Q: The target is an NAD-binding protein from Acetobacteraceae: MEQDPVQANLAKLSLNFMIYSTIEQMAEVFALNEKAGTDPHKIFEIMTGSFYNAPVHKNYGKLMVDHEYDHPGAPVTLGLKDMEMFLKAGGEHAVPLPYASVVRDRLLSAISAGDAGRDFVVLLERARQDSGLK

The starting antibody Fv, with its heavy (HC) and light (LC) chains each numbered sequentially, is: VH: EVQLVESGGGLVQPGGSLRLSCAASGFTDDQFYIHWVRQAPGKGLEWVAYILWFDGGTSYADSVKGRFTISADTSKNTAYLQMNSLRAEDTAVYYCARNGDFIIGLGYNSLPYWGQGTLVTVSS VL: DIQMTQSPSSLSASVGDRVTITCRASQSVDLFFAWYQQKPGKAPKLLIYSGTNLQSGVPSRFSGSRSGTDFTLTISSLQPEDFATYYCQQLGRRGRLTFGQGTKVEIK

Backbone model:
């Protein structure tokens, strides 16, 4: 990496934020459709068979609909640290990051639910439980 | 550049103990795992354990659980593998390895950085 | 635990040959799949991560693919430096890694 270390670290935080926010977005979609009576696996197939077929959608979406929370690529605690550092960078540069604030709170909710060491795809359980799904 | 150097290998009797060290350098954050992977002479690779540098979280292979303990001293940038109740089947070259550090979802699944290995021989 | 069945255990090939190595996983979790090359007396070298992504510095003759539970490493035109042992690897439950048994690629 030939970049300034500060710029390289911020790029890493930015990409990880995009990953976490995509996972939260999918969690809300899966929970809504499940509550409305549609099997989330069907939503996943529609999603990845069309416009949403990047590696983040295909791989994390699959883990989510299969409830594979114990195959961690990264624990929730690491995601929370990333969001706190990303929000700090936003403050230092006077760049508002409201969506990052939402994602941080979702990760905090997962920690409060006792899922600190599970993969951040466990955010689906936060969306399901918030929606009264069992 | 990430560099990993193992040390502490040697000859030990069955039932004995040994501590391996993995001196790490060239990283700029704590968002990575250090793994131990071993390879018995003429055999394949076997994952042993990891530690998450950030919070000290650990995991162990079933074959070593209860006998081996992985730890880290962040002030010395060194991970340790404490091996107790050693058996002949623990004879192997022990490597430390580290995952990539740029994209969490893609970087935790593979080991681009490896040390040179240290030989542990368990023999009477 | 995820079981990994790697085949073949060894093969003989000539420079220029197309070589294919297959690894079958007992569970289908491809995000966490990788391929390594190891030469005698050396540490393993990462070739492919996340099933299909070429690691930086690895020649483009190496590729990874997946069909169902079968993961495949392909060397499109074998070179003298490619004679080595190859391992597949998958991340399992609680972050545990599992390696295949290895495939030794030998000069014919």
């Amino acid at each position: 990496m030939e970049q300034d270390p500060v710029q390289a670290n911020l790029a890493k935080l930015s990409l990880n934020f995009m990953i976490y926010s995509t996972i939260e977005q999918m969690a809300e979609v899966f929970a809504l459709n499940e509550k409305a009576g549609t099997d989330p696996h069907k939503i996943f197939e529609i999603m990845t068979g069309s416009f949403y077929n990047a590696p983040v959608h295909k791989n994390y979406g699959k883990l989510m609909v299969d409830h594979e929370y114990d195959h961690p690529g990264a624990p929730v605690t690491l995601g929370l640290k990333d969001m706190e550092m990303f929000l700090k960078a936003g403050g230092e540069h006077a760049v508002p990051l409201p969506y990052a604030s939402v994602v941080r709170d979702r990760l905090l909710s997962a920690i409060s639910a006792g899922d600190a060491g599970r993969d951040f795809v466990v955010l689906l359980e936060r969306a399901r439980q918030d929606s009264g799904l069992k | 550049e990430v560099q990993l150097v193992e040390s502490g290998g040697g000859l030990v009797q069955p039932g004995g103990s040994l501590r391996l060290s993995c001196a790490a350098s060239g990283f700029t954050d704590d968002q990575f795992y250090i793994h131990w992977v071993r390879q018995a002479p003429g055999k394949g690779l076997e994952w042993v354990a990891y530690i998450l540098w950030f919070d000290g979280g650990t995991s162990y292979a079933d074959s070593v659980k209860g006998r081996f303990t992985i730890s880290a001293d962040t002030s010395k940038n060194t991970a340790y593998l404490q091996m107790n109740s050693l058996r002949a089947e623990d004879t192997a070259v022990y490597y430390c390895a580290r995952n990539g550090d740029f994209i969490i979802g893609l970087g935790y699944n593979s080991l681009p950085y490896w040390g040179q290995g240290t030989l542990v021989t368990v023999s009477s | 635990d995820i079981q990994m069945t790697q085949s073949p255990s060894s093969l003989s090939a000539s420079v220029g040959d197309r070589v294919t190595i297959t690894c079958r996983a007992s569970q289908s979790v491809d995000l966490f799949f990788a391929w390594y090359q190891q030469k005698p007396g050396k540490a393993p070298k990462l070739l492919i991560y996340s099933g299909t992504n070429l690691q930086s510095g690895v020649p483009s003759r190496f590729s990874g693919s997946r069909s169902g539970t079968d993961f495949t490493l392909t060397i499109s035109s074998l070179q003298p430096e490619d004679f080595a042992t190859y391992y597949c690897q998958q991340l399992g439950r609680r972050g545990r890694l599992t390696f295949g048994q290895g495939t030794k690629v030998e000069i014919k």

A: Every structure and binding outcome here comes from prediction rather than measurement.

Q: The first trial pairs HC p.Asp29Trp with LC p.Gly92Tyr. HC Asp29 forms a salt bridge with target Lys12, while LC Gly92 grazes target Asp70 and His71. True or false: these replacements should favor binding.

A: False; they are predicted to disfavor it heavily, and no reliable pose emerges. Lost charge pairing or crowding where the glycine sat could be responsible.

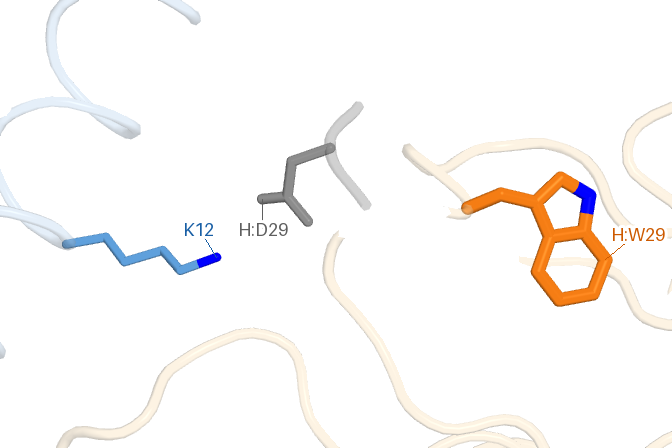
HC p.Asp29Trp is overlaid on the earlier pose, with the old side chain gray, the new one orange and target Lys12 blue. Dashes in these pictures mark polar contacts in a single prediction; the text goes by what most predictions agree on, which may be fewer bonds.

Q: HC Ile104 brushes target Asn16, and LC Phe32 rests against target Leu63 and His71. Will HC p.Ile104Glu with LC p.Phe32Gln engage the target more strongly?

A: No, less strongly, by prediction. The pose is uncertain, but making two hydrophobic side chains polar may sacrifice packing.

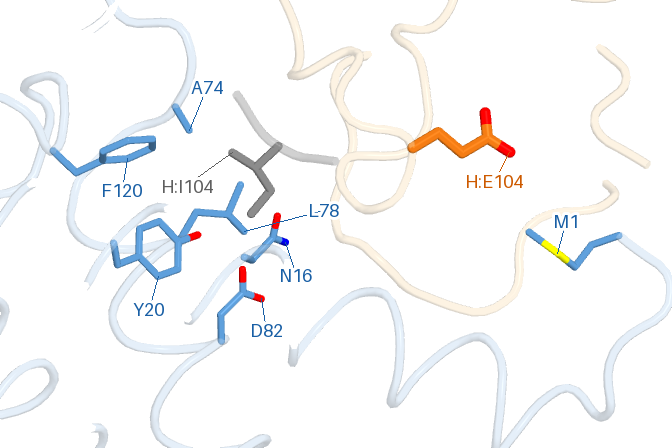
HC p.Ile104Glu is overlaid on the earlier pose near target Asn16, Leu78, Asp82 and Phe120.

Q: HC Gly105 skims target Ile19 and Tyr60, and LC Asp30 just reaches target Asn59. Rate HC p.Gly105Tyr with LC p.Asp30Gln as positive, negative or null for affinity.

A: Negative, the prediction says, with no dependable pose. Tyrosine may be too bulky for the glycine's place in the loop.

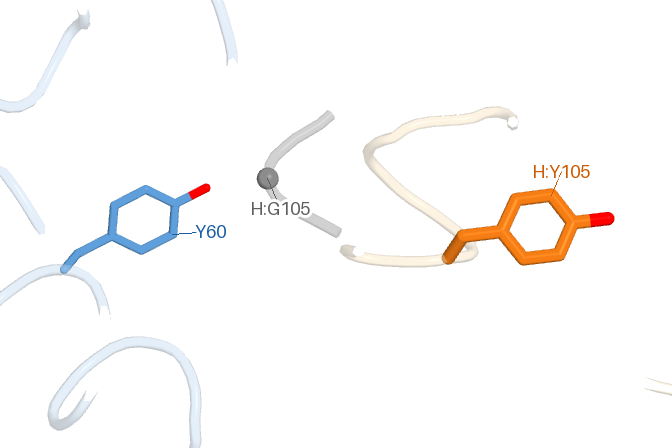
HC p.Gly105Tyr is superimposed on the earlier pose beside target Tyr60.

Q: LC Val29 lightly touches target Leu63, and LC Arg93 forms a salt bridge with target Glu68. Do LC p.Val29Asp and p.Arg93Phe improve binding?

A: No, predicted binding is worse, and the pose is unresolved. Both replacements shift the binder's charge toward negative, perhaps too far for the region around target Glu68 and Asp70.

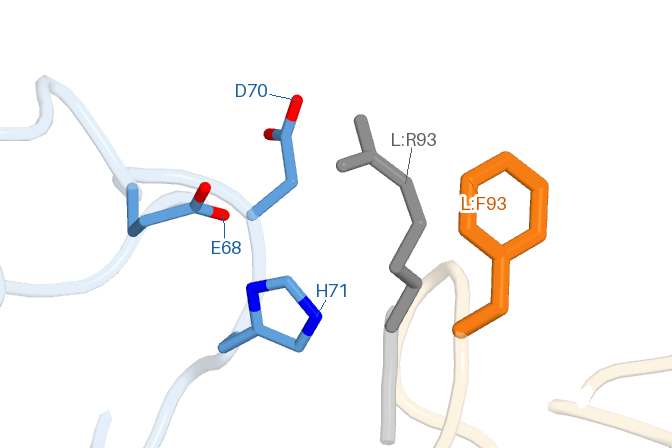
LC p.Arg93Phe is overlaid on the earlier pose with target Glu68, Asp70 and His71.

Q: HC Asp30 pairs with the charge of target Lys81, and LC Gly92 grazes target Asp70 and His71. True or false: HC p.Asp30Glu with LC p.Gly92Thr would favor binding.

A: False; modelled binding falls steeply, leaving no trustworthy pose. Both trials replacing LC Gly92 fare badly, suggesting a need for its small size or flexibility, though neither isolates it.

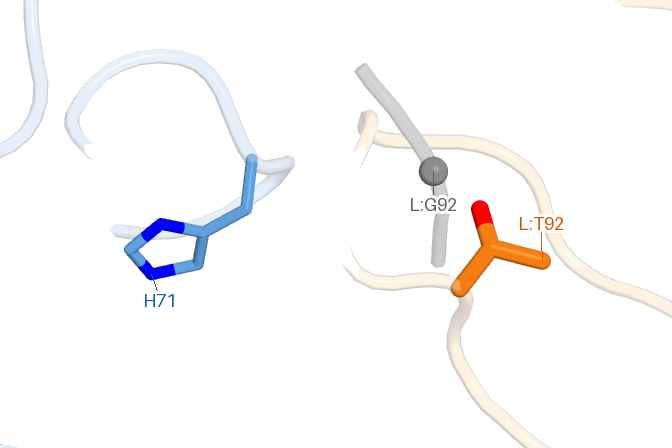
LC p.Gly92Thr appears beside target His71.

Q: HC Phe54 lies against target Thr77, Leu78 and Lys81, and LC Phe32 against target Leu63 and His71. Will HC p.Phe54Gln with LC p.Phe32Thr strengthen engagement?

A: No, it is expected to be far weaker. There is no convincing pose, but smaller polar groups probably cannot cover the surfaces these rings do. The starting design remains the current lead.

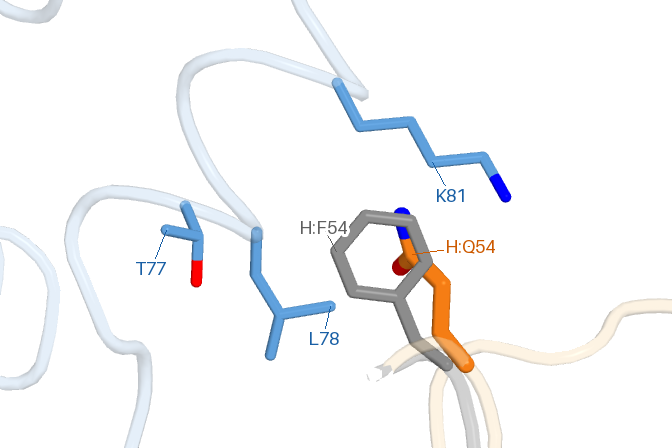
HC p.Phe54Gln is shown with target Thr77, Leu78 and Lys81.

Q: HC Phe102 only brushes target Lys12 and Asn16, while LC Arg93 has its salt bridge to target Glu68. How do HC p.Phe102Arg and LC p.Arg93Thr rate for affinity?

A: Positive, by prediction, so both enter the current lead. HC Arg102 forms a salt bridge with target Asp82, hydrogen-bonds to Asn9 and leans on Lys12. LC Thr93 trades the salt bridge for packing against target His71. Elsewhere, HC Asp101 meets target Lys12, and HC Asn109 hydrogen-bonds to the backbone of target Gly73. The added polar contacts may explain the gain, but neither replacement earns sole credit.

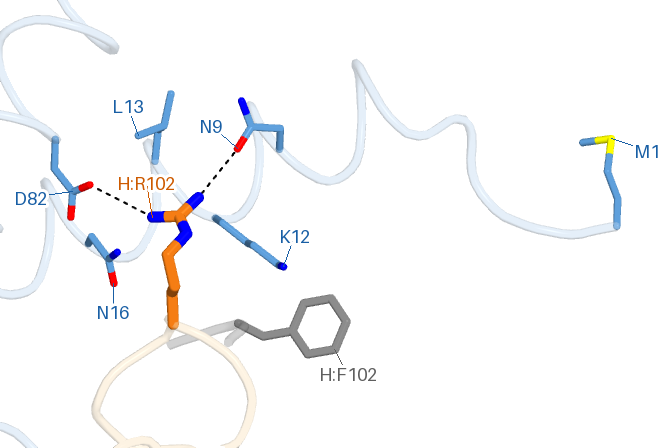
HC p.Phe102Arg appears among target Asn9, Lys12, Asn16 and Asp82.

Q: HC Tyr108 rests on target Ala74 and Leu78. LC Leu31 sits against target Asn59 and Tyr60, with a backbone hydrogen bond to Asn59. Does HC p.Tyr108Ser with LC p.Leu31Phe bind better?

A: No, computed binding is worse. HC Ser108 only grazes target Gly73, while LC Phe31 reaches target Pro55 but loses the hydrogen bond. Packing also disappears between HC Asp101 and target Lys12, and between LC Val29 and target Lys62. The larger ring may unsettle its loop.

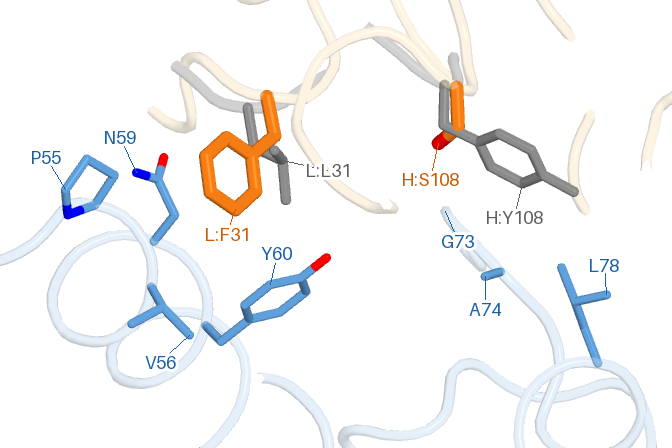
LC p.Leu31Phe and HC p.Tyr108Ser are shown with target Pro55, Asn59, Tyr60, Gly73 and Leu78.

Q: LC Asp30 and Leu31 both make backbone hydrogen bonds to target Asn59, and the leucine also contacts target Tyr60. True or false: LC p.Asp30Tyr with p.Leu31Phe would favor binding.

A: False; the pair is predicted to disfavor it. LC Tyr30 lies along target Lys62, Leu63, Asp66 and Glu68, hydrogen-bonding to Asp66, and LC Phe31 meets target Asn59 and Leu63. However, the pose shifts, losing both bonds to Asn59 and the one from HC Asn109 to target Gly73. Those losses plausibly outweigh the added packing.

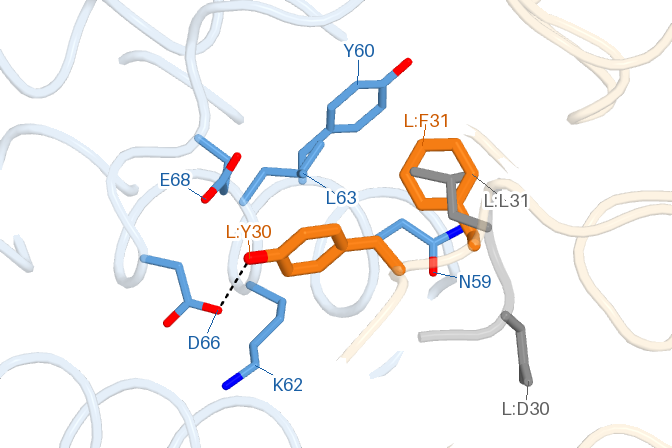
LC p.Asp30Tyr and p.Leu31Phe appear near target Asn59, Leu63 and Asp66, with the old binder overlaid on the new pose.

Q: LC Arg94 shares a backbone-to-backbone hydrogen bond with target Asp70, and LC Gly95 skims target Pro72. Are LC p.Arg94Phe and p.Gly95Arg positive, negative or null for affinity?

A: Strongly negative, as modelled, with no credible pose. A backbone bond depends on loop shape, which replacing the glycine might distort.

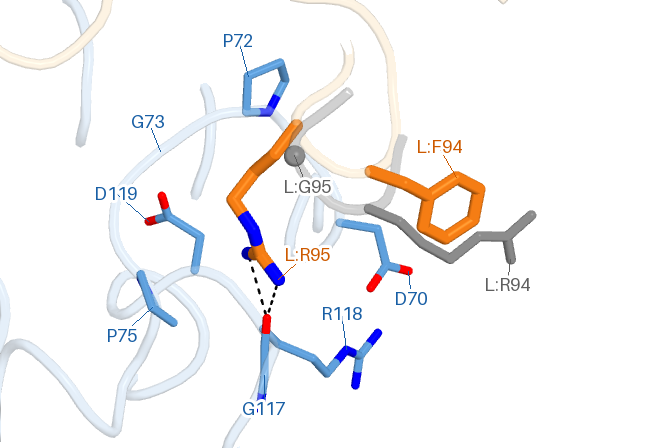
LC p.Arg94Phe and p.Gly95Arg are drawn with target Asp70, Pro72 and Asp119.

Q: HC Asp30 forms a salt bridge with target Lys81, and LC Gln27 lightly touches target Leu63, Glu68 and His71. Do HC p.Asp30Gln and LC p.Gln27Leu improve binding?

A: Yes, predicted binding goes up, and both join the current lead. HC Gln30 has no stable target contact, while LC Leu27 settles against target Glu68 and His71. That salt bridge appears dispensable, and the new packing may supply the gain.

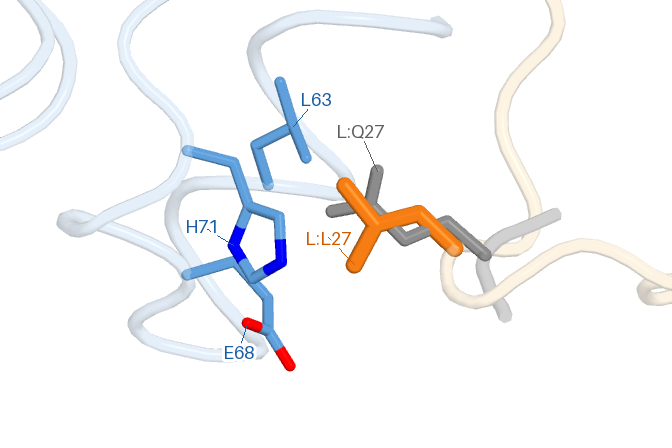
LC p.Gln27Leu is shown with target Leu63, Glu68 and His71.

Q: HC Asp55 now only brushes target Thr77, and LC Leu27 rests on target Glu68 and His71. Will HC p.Asp55Leu with LC p.Leu27His engage the target more strongly?

A: No, far less strongly, according to the prediction. Without a reliable pose, contacts cannot explain a drop this large, though losing the leucine's packing could contribute.

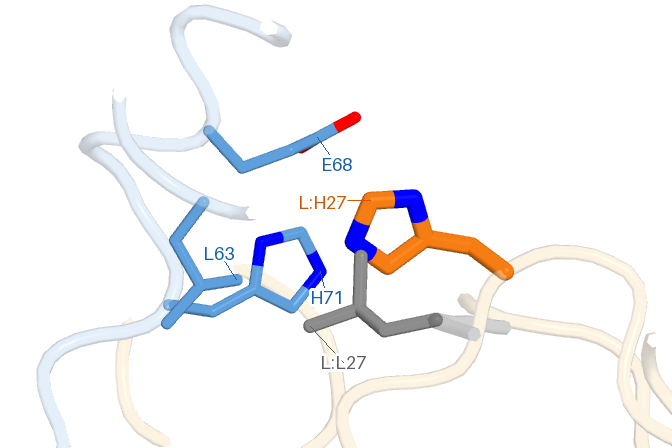
LC p.Leu27His is overlaid on the earlier pose near target Leu63, Glu68 and His71.

Q: HC Gln31 contacts target Leu78 and Met85 and hydrogen-bonds to Asp82, while HC Tyr108 covers target Ala74 and Leu78. True or false: HC p.Gln31Asp with p.Tyr108Ser would favor binding.

A: True, by prediction, and the current lead takes both. HC Asp31 forms salt bridges with target Lys12 and Lys81 and still contacts Leu78, apparently outweighing repulsion from nearby target Asp82. HC Ser108 merely grazes target Gly73. Its presence here suggests that LC Phe31 was the liability in their earlier pairing.

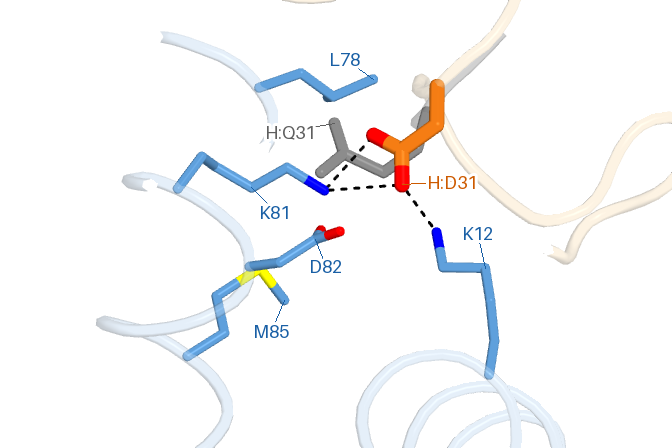
HC p.Gln31Asp appears among target Lys12, Leu78, Lys81, Asp82 and Met85.

Q: HC Asp31 bridges those two target lysines, and LC Leu31 holds its backbone bond to target Asn59 and packs against Asn59 and Tyr60. Will HC p.Asp31Gly with LC p.Leu31Tyr strengthen engagement?

A: No, modelled binding weakens, so the current lead stands. HC Gly31 loses both salt bridges. LC Tyr31 keeps the leucine's contacts, adding target Pro55 and a hydrogen bond to the backbone of target Val56. HC Arg102 regains its bridge to target Asp82 but nears the like-charged Lys81, and HC Ile104 loses packing against target Asn16. The missing lysine bridges are a likely cause, though the ring may share the blame.

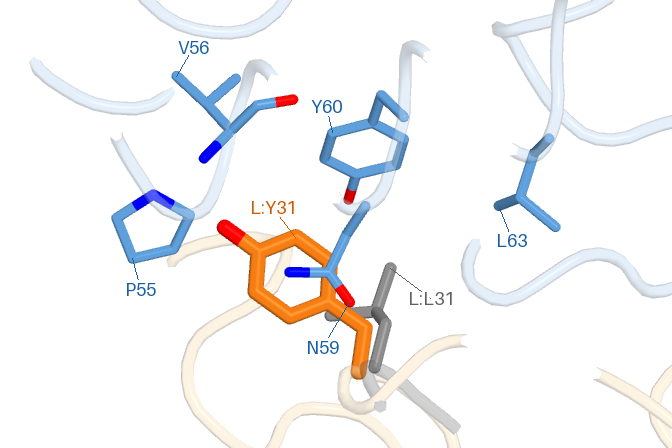
LC p.Leu31Tyr is drawn with target Pro55, Val56, Asn59 and Tyr60.

Q: Which design is best overall?

A: The one carrying HC p.Asp30Gln, p.Gln31Asp, p.Phe102Arg and p.Tyr108Ser with LC p.Gln27Leu and p.Arg93Thr. Its interface is confidently modelled, and it is predicted to bind far better than the start: VH: EVQLVESGGGLVQPGGSLRLSCAASGFTDQDFYIHWVRQAPGKGLEWVAYILWFDGGTSYADSVKGRFTISADTSKNTAYLQMNSLRAEDTAVYYCARNGDRIIGLGSNSLPYWGQGTLVTVSS VL: DIQMTQSPSSLSASVGDRVTITCRASLSVDLFFAWYQQKPGKAPKLLIYSGTNLQSGVPSRFSGSRSGTDFTLTISSLQPEDFATYYCQQLGTRGRLTFGQGTKVEIK

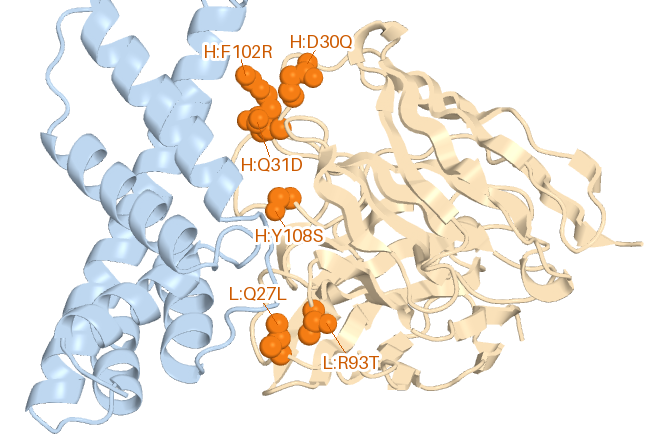
The whole complex shows the target in pale blue and the binder in pale orange, with side chains changed from the start as orange spheres.

Q: What does this target want from a binder?

A: The predictions favor acidic side chains at HC 29 and 31, facing the patch formed by target Lys12 and Lys81. They favor hydrophobic cover from HC Leu52, Phe54, Ile103 and Ile104 over target Pro75, Leu78, Leu15 and Phe120. Likewise, LC Leu27, Val29, Leu31, Phe32 and Leu91, helped by Thr93, cover target Tyr60, Leu63, His71 and Pro72. HC Arg102 accompanies a gain, but its contacts do not persist in the best design.

They also favor loop shapes that preserve backbone hydrogen bonds from LC 30 and 31 to target Asn59, LC 94 to target Asp70, and HC 104 to target Asn16. Since replacements come in pairs, the cautions are tentative: avoid enlarging HC Gly105 or LC Gly92 and Gly95, making HC Phe54 or LC Phe32 polar, or placing an aromatic ring at LC 31.